The target is an antibiotic biosynthesis monooxygenase from Actinomycetota: MIMRIWSARTSGDPQAYEQEFGSHVLDALGGLDGCRGAYLLRRSDETGTEFVTLTLFDSLADVRRFAGPDVDAANVSPAARAVLDDVDERVRHYTVVSAPTPP

The starting binder is a nanobody: QVQLVESGGGLVQPGGSLRLSCAASGSISRISYRGWYRQAPGKQRELVAHISTGGRTNYADSVKGRFTISRDNAKNTVYLQMNSLKPEDTAVYYCNELSELSYIGMFLGGPADESWGQGTQVTVSS

In silico complex, binder last:
């Protein structure tokens, strides 16, 4: 299993971002072959909110099908840049070696 | 794929109003994110407004309170109602749509596969 990790920041309203992820993005991810789900992490400070998305895939081949051949390059759309002030231009991928047992 | 056609641009006096339309045809998408952008001569393309499938809207600060984005799902059309127009609103206005994968990609660092219209000119002049 592969964990895909990407981070970005916003100085705007973090609740809109969170609500859209929870109500629409997670549902759409459920329709992707090779995707097991995702986590949206949040950390806030004086300058805004950092979001980190952890997306679980069955394999790197599934990540490549989703993200294209250069999986490590972030492809950040103009729409995303309109709501995010600072984005990581790279995406990291980790092999999941150990994980908690699901409840 | 998706084809986007803008309409409703034109010449208007300061304080006037225009309504832009962006009709979509082609591919079916489970989730789409539609937006309006503008580009004045010599400037970068900037976001004006966008609307999610769930109806959430976001506006550039320069247009808040004056512009309203809306969608009619039955017609696959997105509108931009522009009120209290100013000379600084003069630009080519483009609509776009993110595919379902590209919409998800906004939260995941990609992918980004977007469709753009050809633009409609809005000119605000005395």
């Amino acid at each position: 299993m592969i964990m895909r990790i990407w981070s970005a920041r916003t100085s705007g309203d973090p609740q809109a971002y969170e609500q859209e992820f929870g109500s629409h993005v997670l549902d759409a991810l459920g329709g992707l072959d090779g995707c097991r789900g995702a986590y949206l992490l949040r950390r806030s400070d004086e300058t805004g909110t950092e979001f980190v998305t952890l997306t679980l895939f069955d394999s790197l081949a599934d990540v490549r099908r989703f993200a294209g051949p250069d999986v490590d390059a972030a492809n950040v759309s103009p729409a995303a840049r309109a709501v995010l002030d600072d984005v990581d231009e790279r995406v990291r991928h980790y092999t999941v070696v150990s994980a908690p047992t699901p409840p | 794929q998706v084809q986007l056609v803008e309409s409703g641009g034109g010449l208007v006096q300061p304080g006037g109003s225009l309504r832009l339309s962006c009709a979509a045809s082609g591919s079916i998408s489970r989730i789409s994110y539609r937006g309006w952008y503008r580009q004045a001569p010599g400037k970068q393309r900037e976001l004006v407004a966008h609307i999610s499938t769930g109806g959430r809207t976001n506006y550039a600060d320069s247009v808040k309170g004056r512009f309203t984005i809306s969608r009619d799902n039955a017609k696959n059309t997105v509108y931009l109602q522009m009120n209290s127009l100013k000379p600084e609103d003069t630009a080519v206005y483009y609509c776009n749509e993110l595919s379902e994968l590209s919409y998800i990609g906004m939260f995941l660092g990609g992918p980004a596969d977007e469709s753009w219209g050809q633009g409609t000119q809005v000119t605000v002049s005395s």

The site combines target helices, carrying E20, H24, F66 and A79, with strands carrying R4 and T53. The binder initially reaches it mainly through its CDR3 loop. Numbering runs sequentially along each chain, without an antibody scheme. All structures and binding effects here are computed, and none is measured. Each design mutates the baseline, the best binder so far.

Does I31N+R56Y+M106V sacrifice binding strength?

Prediction: No, strength improves greatly. In CDR1, I31 only grazes target H24, whereas N31 packs against H24 and A28 and hydrogen-bonds to D27. In CDR2, Y56 turns a glancing contact with target A16 into packing. In CDR3, V106 gives up target A79, keeps A80 and gains a backbone hydrogen bond to Y17. Closer fit may explain the gain, though no mutation is isolated. All three enter the baseline.

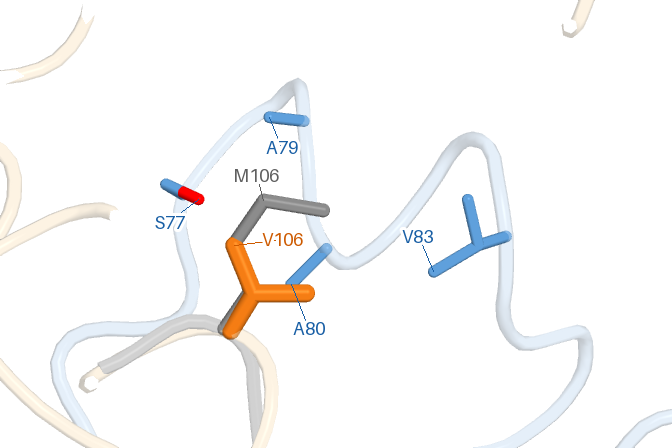
M106V near target S77, A79, A80 and V83, with the old side chain gray, the new one orange and target residues blue. These views use one predicted model apiece and draw its polar contacts as dashes; the discussion ignores those that don't recur across predictions.

Is the Y103S+L108F+G109W variant worse at binding than the baseline?

Prediction: Yes, far worse, with no reliable pose. In the baseline CDR3, Y103 lies along the target's E20 helix, while L108 and G109 hydrogen-bond through their backbones to target R4. Serine may cover too little, and the new aromatic rings may crowd the site.

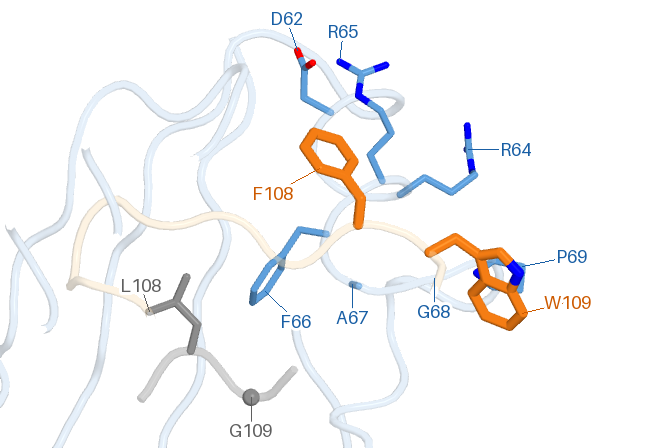
L108F+G109W laid onto the earlier pose, near target R65, F66 and A67.

With Y103N, is binding to the target tightened or loosened?

Prediction: Greatly loosened, by the look of it, and the binder's placement becomes uncertain. Y103 hydrogen-bonds to target E20 and packs against E20, H24, V25 and A28. Asparagine can also form hydrogen bonds, but probably lacks the necessary reach and broad surface.

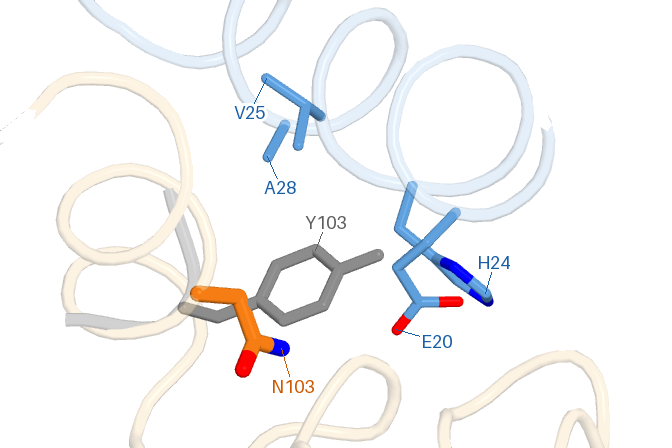
Y103N near target E20, H24, V25 and A28.

Does the Y33S+F107L+A112I variant weaken or strengthen association with the target?

Prediction: Weakens it sharply, leaving no trustworthy complex. In the baseline, CDR1's Y33 rests on target V83, while CDR3's F107 nestles among target Y17, E20, F21 and V25, and A112 meets target S77. Losing the rings or enlarging the alanine could each spoil the fit.

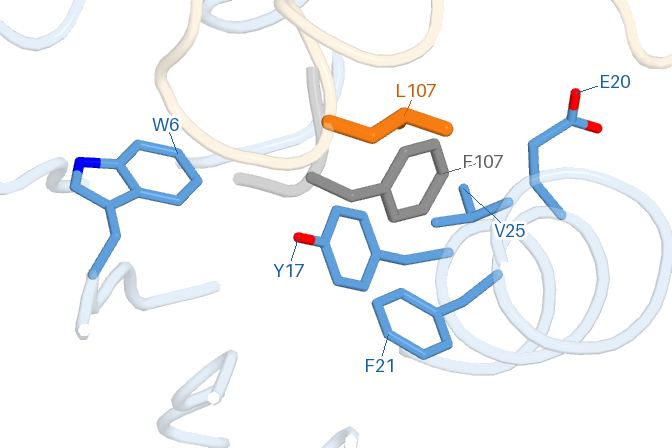
F107L near target Y17, E20, F21 and V25.

Does N31I+V106G cost binding strength?

Prediction: Yes, a great deal, and no clear pose emerges. Isoleucine cannot make N31's side-chain hydrogen bond to target D27, and glycine removes the side chain lying against target A80. The starting binder accommodates I31, which casts suspicion on G106 without isolating it.

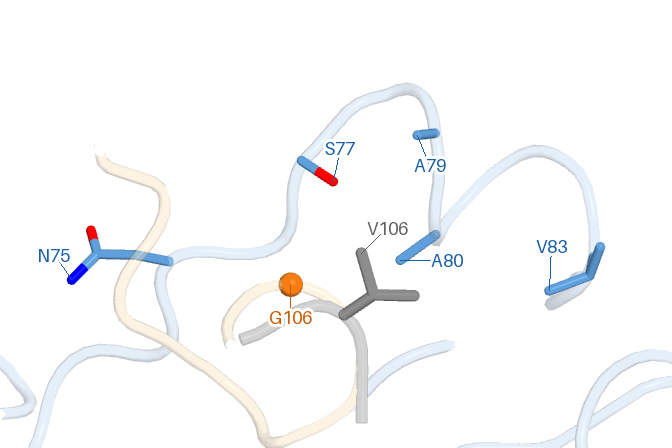
V106G near target A79, A80 and V83.

Is I28T+F107L+G110L a worse binder than the baseline?

Prediction: Yes, much worse, without a dependable placement. CDR1's I28 has no lasting target contact, but F107 has extensive packing, and CDR3's G110 pairs its backbone with that of target A74. The CDR3 mutations are therefore the likelier causes.

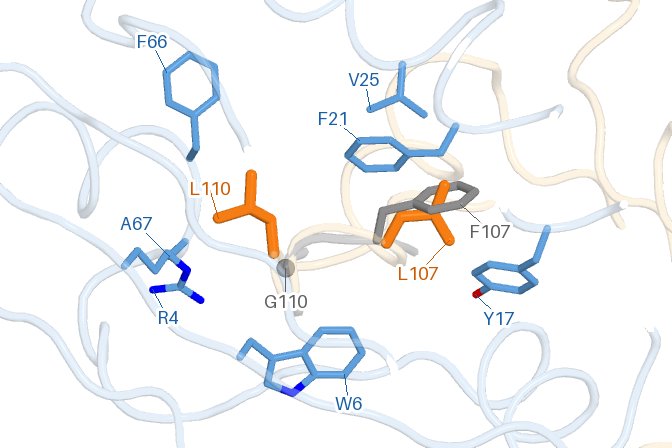
F107L+G110L near target R4, Y17, F21 and F66.

With G109P, does binding tighten or loosen?

Prediction: It appears to loosen drastically, and the pose is unresolved. G109 makes a backbone hydrogen bond to target R4. Proline adds bulk, restricts the backbone and lacks an amide hydrogen, so this position may depend on glycine's smallness and flexibility.

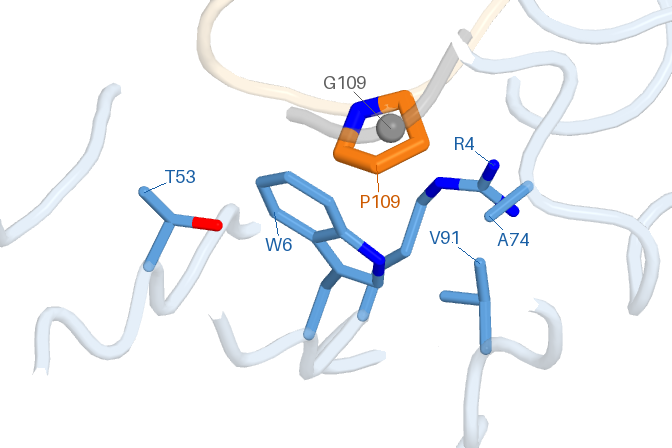
G109P near target R4, W6 and A74.

Does R30K weaken or strengthen the association?

Prediction: Strengthens it. At this CDR1 position, both arginine and lysine form a salt bridge with target D27. Positive charge suits that acidic neighbor, but the contacts do not explain lysine's advantage. R30K joins the baseline.

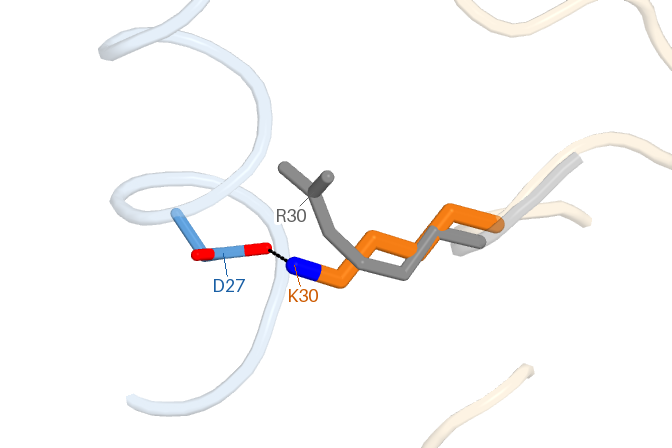
R30K beside target D27.

Does Y103V+L108V+G110T sacrifice binding strength?

Prediction: Yes, heavily, and no credible pose remains. Valine lacks the hydroxyl that Y103 offers target E20, and is shorter than L108, which packs against target T53, T55 and F66. Threonine may also disturb G110's backbone pairing with target A74.

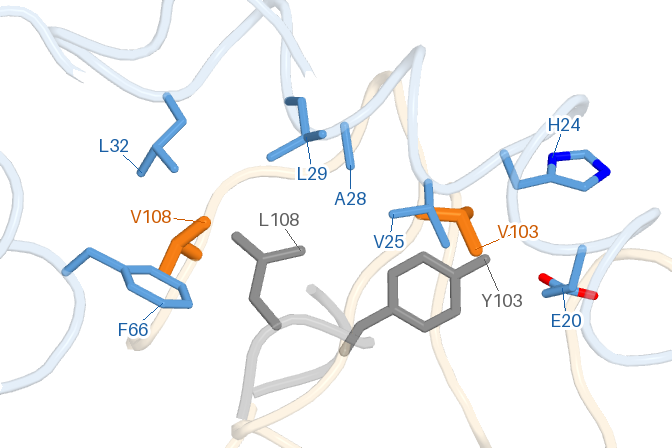
Y103V+L108V laid onto the earlier pose, near target E20, H24, L29 and F66.

Is the L98R variant worse at binding than the baseline?

Prediction: Yes, far worse, with the binder's position in doubt. L98, at the base of CDR3, packs against target A79. A long, charged arginine is probably a poor match for that small nonpolar surface.

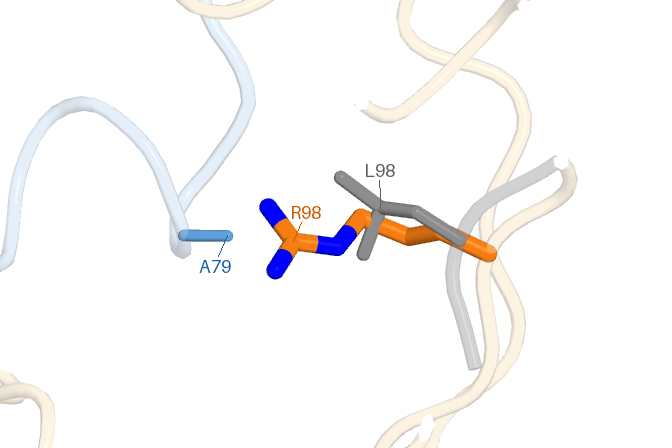
L98R beside target A79.

With N31Y+L101Y+F107I, is binding tightened or loosened?

Prediction: Much loosened, it seems, with no convincing arrangement. Tyrosines replace N31, which hydrogen-bonds to target D27, and CDR3's L101, which only brushes target L32 and F66. Isoleucine removes F107's ring from beside target Y17 and F21. Crowding and lost packing are both plausible.

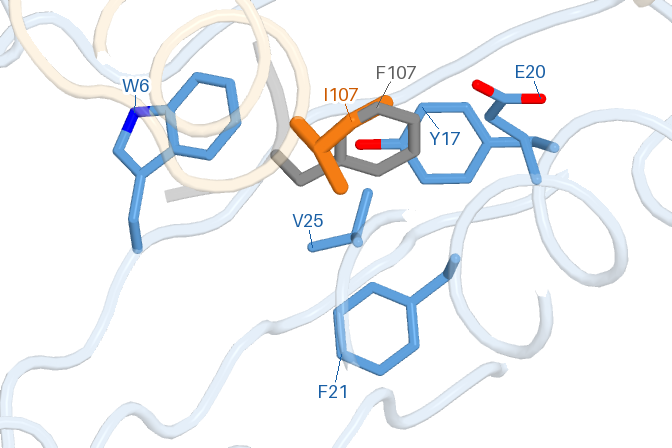
F107I near target Y17, E20, F21 and V25.

Does G55R weaken or strengthen the binder's hold?

Prediction: Weakens it. CDR2's G55 lightly touches target E20, but arginine finds no stable partner despite that nearby negative charge. Binder Y33 also loses target V83, and binder V106 loses its backbone hydrogen bond to target Y17, suggesting an indirect disturbance.

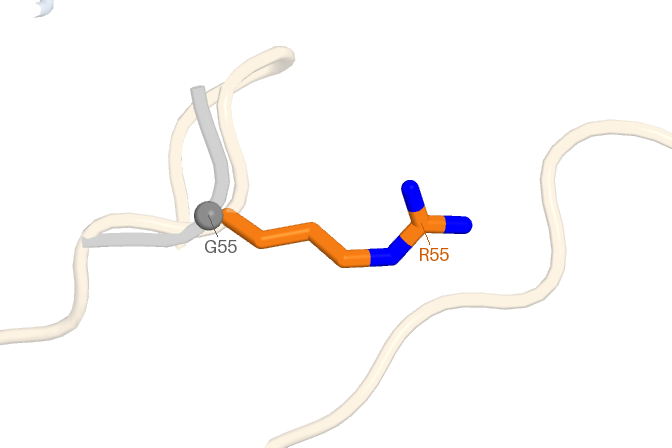
G55R, with no target residue close enough to be drawn.

Does G54N+L101A give up binding strength?

Prediction: No, strength improves. In CDR2, N54 keeps the backbone hydrogen bond to target E20, and adds packing and a hydrogen bond with H24. Neighboring binder T53 gains a backbone hydrogen bond to target E20, although binder N31 loses target D27 and A28. A101, like the leucine, only skims target F66. The added polar contacts may explain the gain, but neither mutation is tested alone. Both enter the baseline.

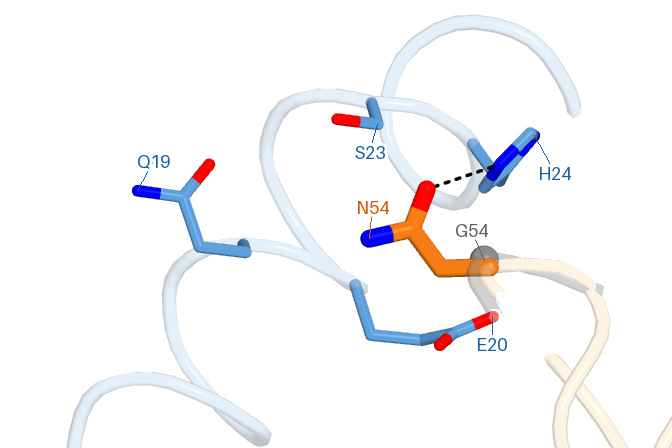
G54N near target Q19, E20, S23 and H24.

Is L108M+G109R+P111F worse at binding than the baseline?

Prediction: Yes, by a wide margin, and no pose can be trusted. In the baseline, L108 and P111 pack against target F66, while G109's backbone bonds to target R4 and N75. Longer or bulkier side chains may not fit this closely held stretch of CDR3.

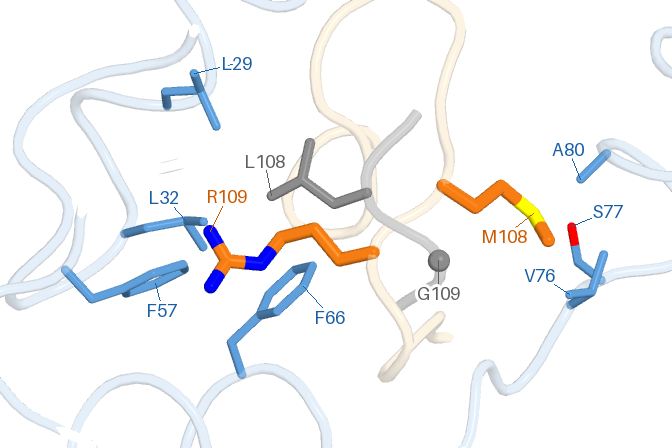
L108M+G109R laid onto the earlier pose, near target L29, F57, F66 and S77.

With T53N+N54T, is binding tightened or loosened?

Prediction: Loosened, by the look of it. Both CDR2 positions keep their backbone hydrogen bonds to target E20. N53 takes over hydrogen bonding to target H24, while T54 packs against target Q19 and E20 and adds a hydrogen bond to E20. These reasonable contacts do not explain the decline.

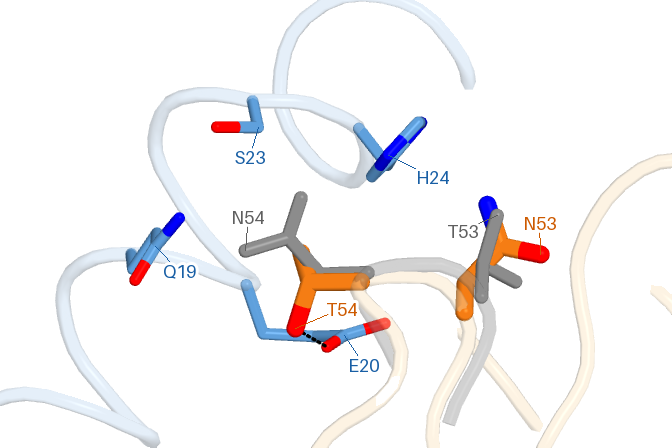
T53N+N54T near target Q19, E20, S23 and H24.

Does Y56F+G109F weaken or strengthen the association?

Prediction: Weakens it greatly, and the complex is left uncertain. F56 retains the ring that Y56 lays against target A16 and Q19. Putting a ring on G109, beside target R4 and N75, looks more disruptive and fits the earlier G109P result.

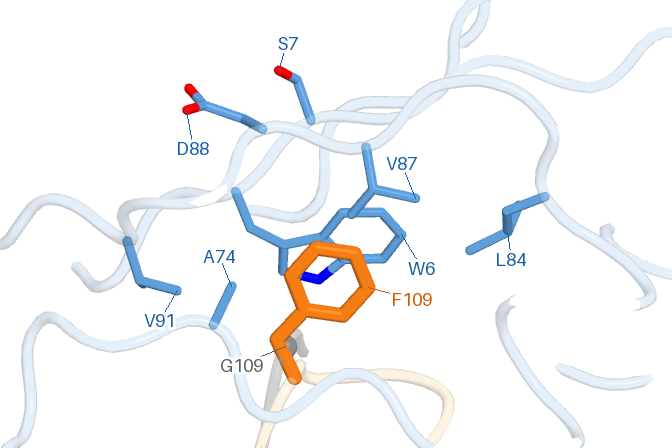
G109F near target W6, A74, L84 and V91.

Does F107Y+P111W sacrifice binding strength?

Prediction: Yes, severely, and the binder shifts. Y107 loses packing against target F21, picks up V83, and moves its backbone hydrogen bond from target T53 to Y17. W111 trades packing on target F66 for a backbone bond to it and packing on N75. The extra hydroxyl or the larger ring may displace the loop.

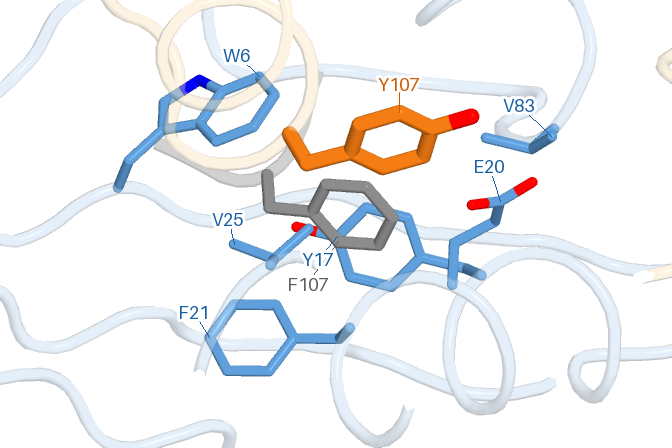
F107Y near target Y17, F21, V25 and V83.

Is the L98I variant a worse binder than the baseline?

Prediction: Yes, far worse. Isoleucine scarcely reaches target A79. Binder H50 also loses target A79, and binder S52 and T53 lose hydrogen bonds to target E20, despite new packing elsewhere in CDR3. Together with L98R, this suggests that leucine's shape matters as well as its nonpolar character.

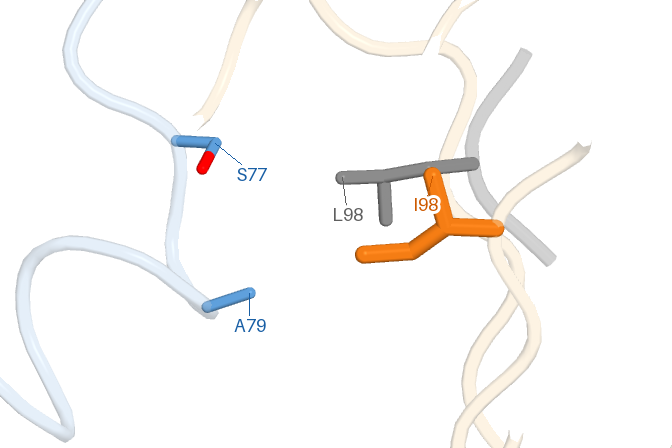
L98I near target S77 and A79.

The best design carries R30K+I31N+G54N+R56Y+L101A+M106V. It is predicted to bind far better than the starting nanobody, with a confidently modelled interface.

Its sequence is: QVQLVESGGGLVQPGGSLRLSCAASGSISKNSYRGWYRQAPGKQRELVAHISTNGYTNYADSVKGRFTISRDNAKNTVYLQMNSLKPEDTAVYYCNELSEASYIGVFLGGPADESWGQGTQVTVSS

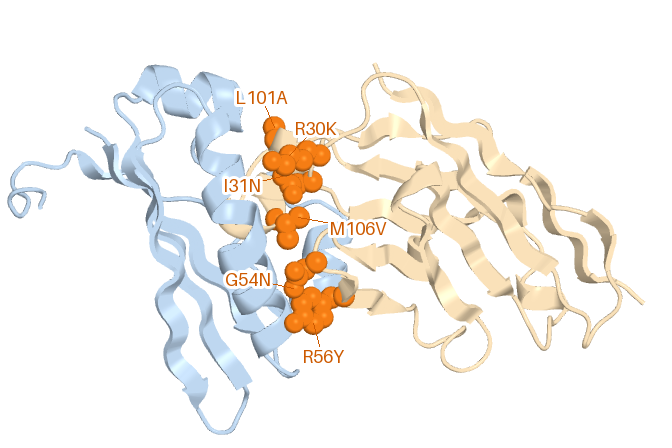
The whole final complex, with the target pale blue, the binder pale orange and side chains that differ from the start as orange spheres.

The predictions favor a binder that keeps its CDR3 core. Single mutations support a long aromatic hydrogen-bonding residue, Y103, along target E20 and H24; leucine at binder 98 against target A79; and glycine at binder 109 beside target R4. Contacts and combined mutations also point, less directly, to F107 among target Y17, F21 and V25, to L108 and P111 against target F66, and to a compact nonpolar V106 against target A80.

Around that core, the predictions favor small polar CDR2 residues, S52, T53 and N54, for hydrogen bonding to the target's E20–H24 helix, with Y56 covering target A16 and Q19. Lysine is preferred to arginine at binder 30. On the binder, they argue against shrinking Y103, replacing F107, adding bulk or rigidity at 109–111, putting arginine at 55 or 98, and assuming that isoleucine can stand in for L98.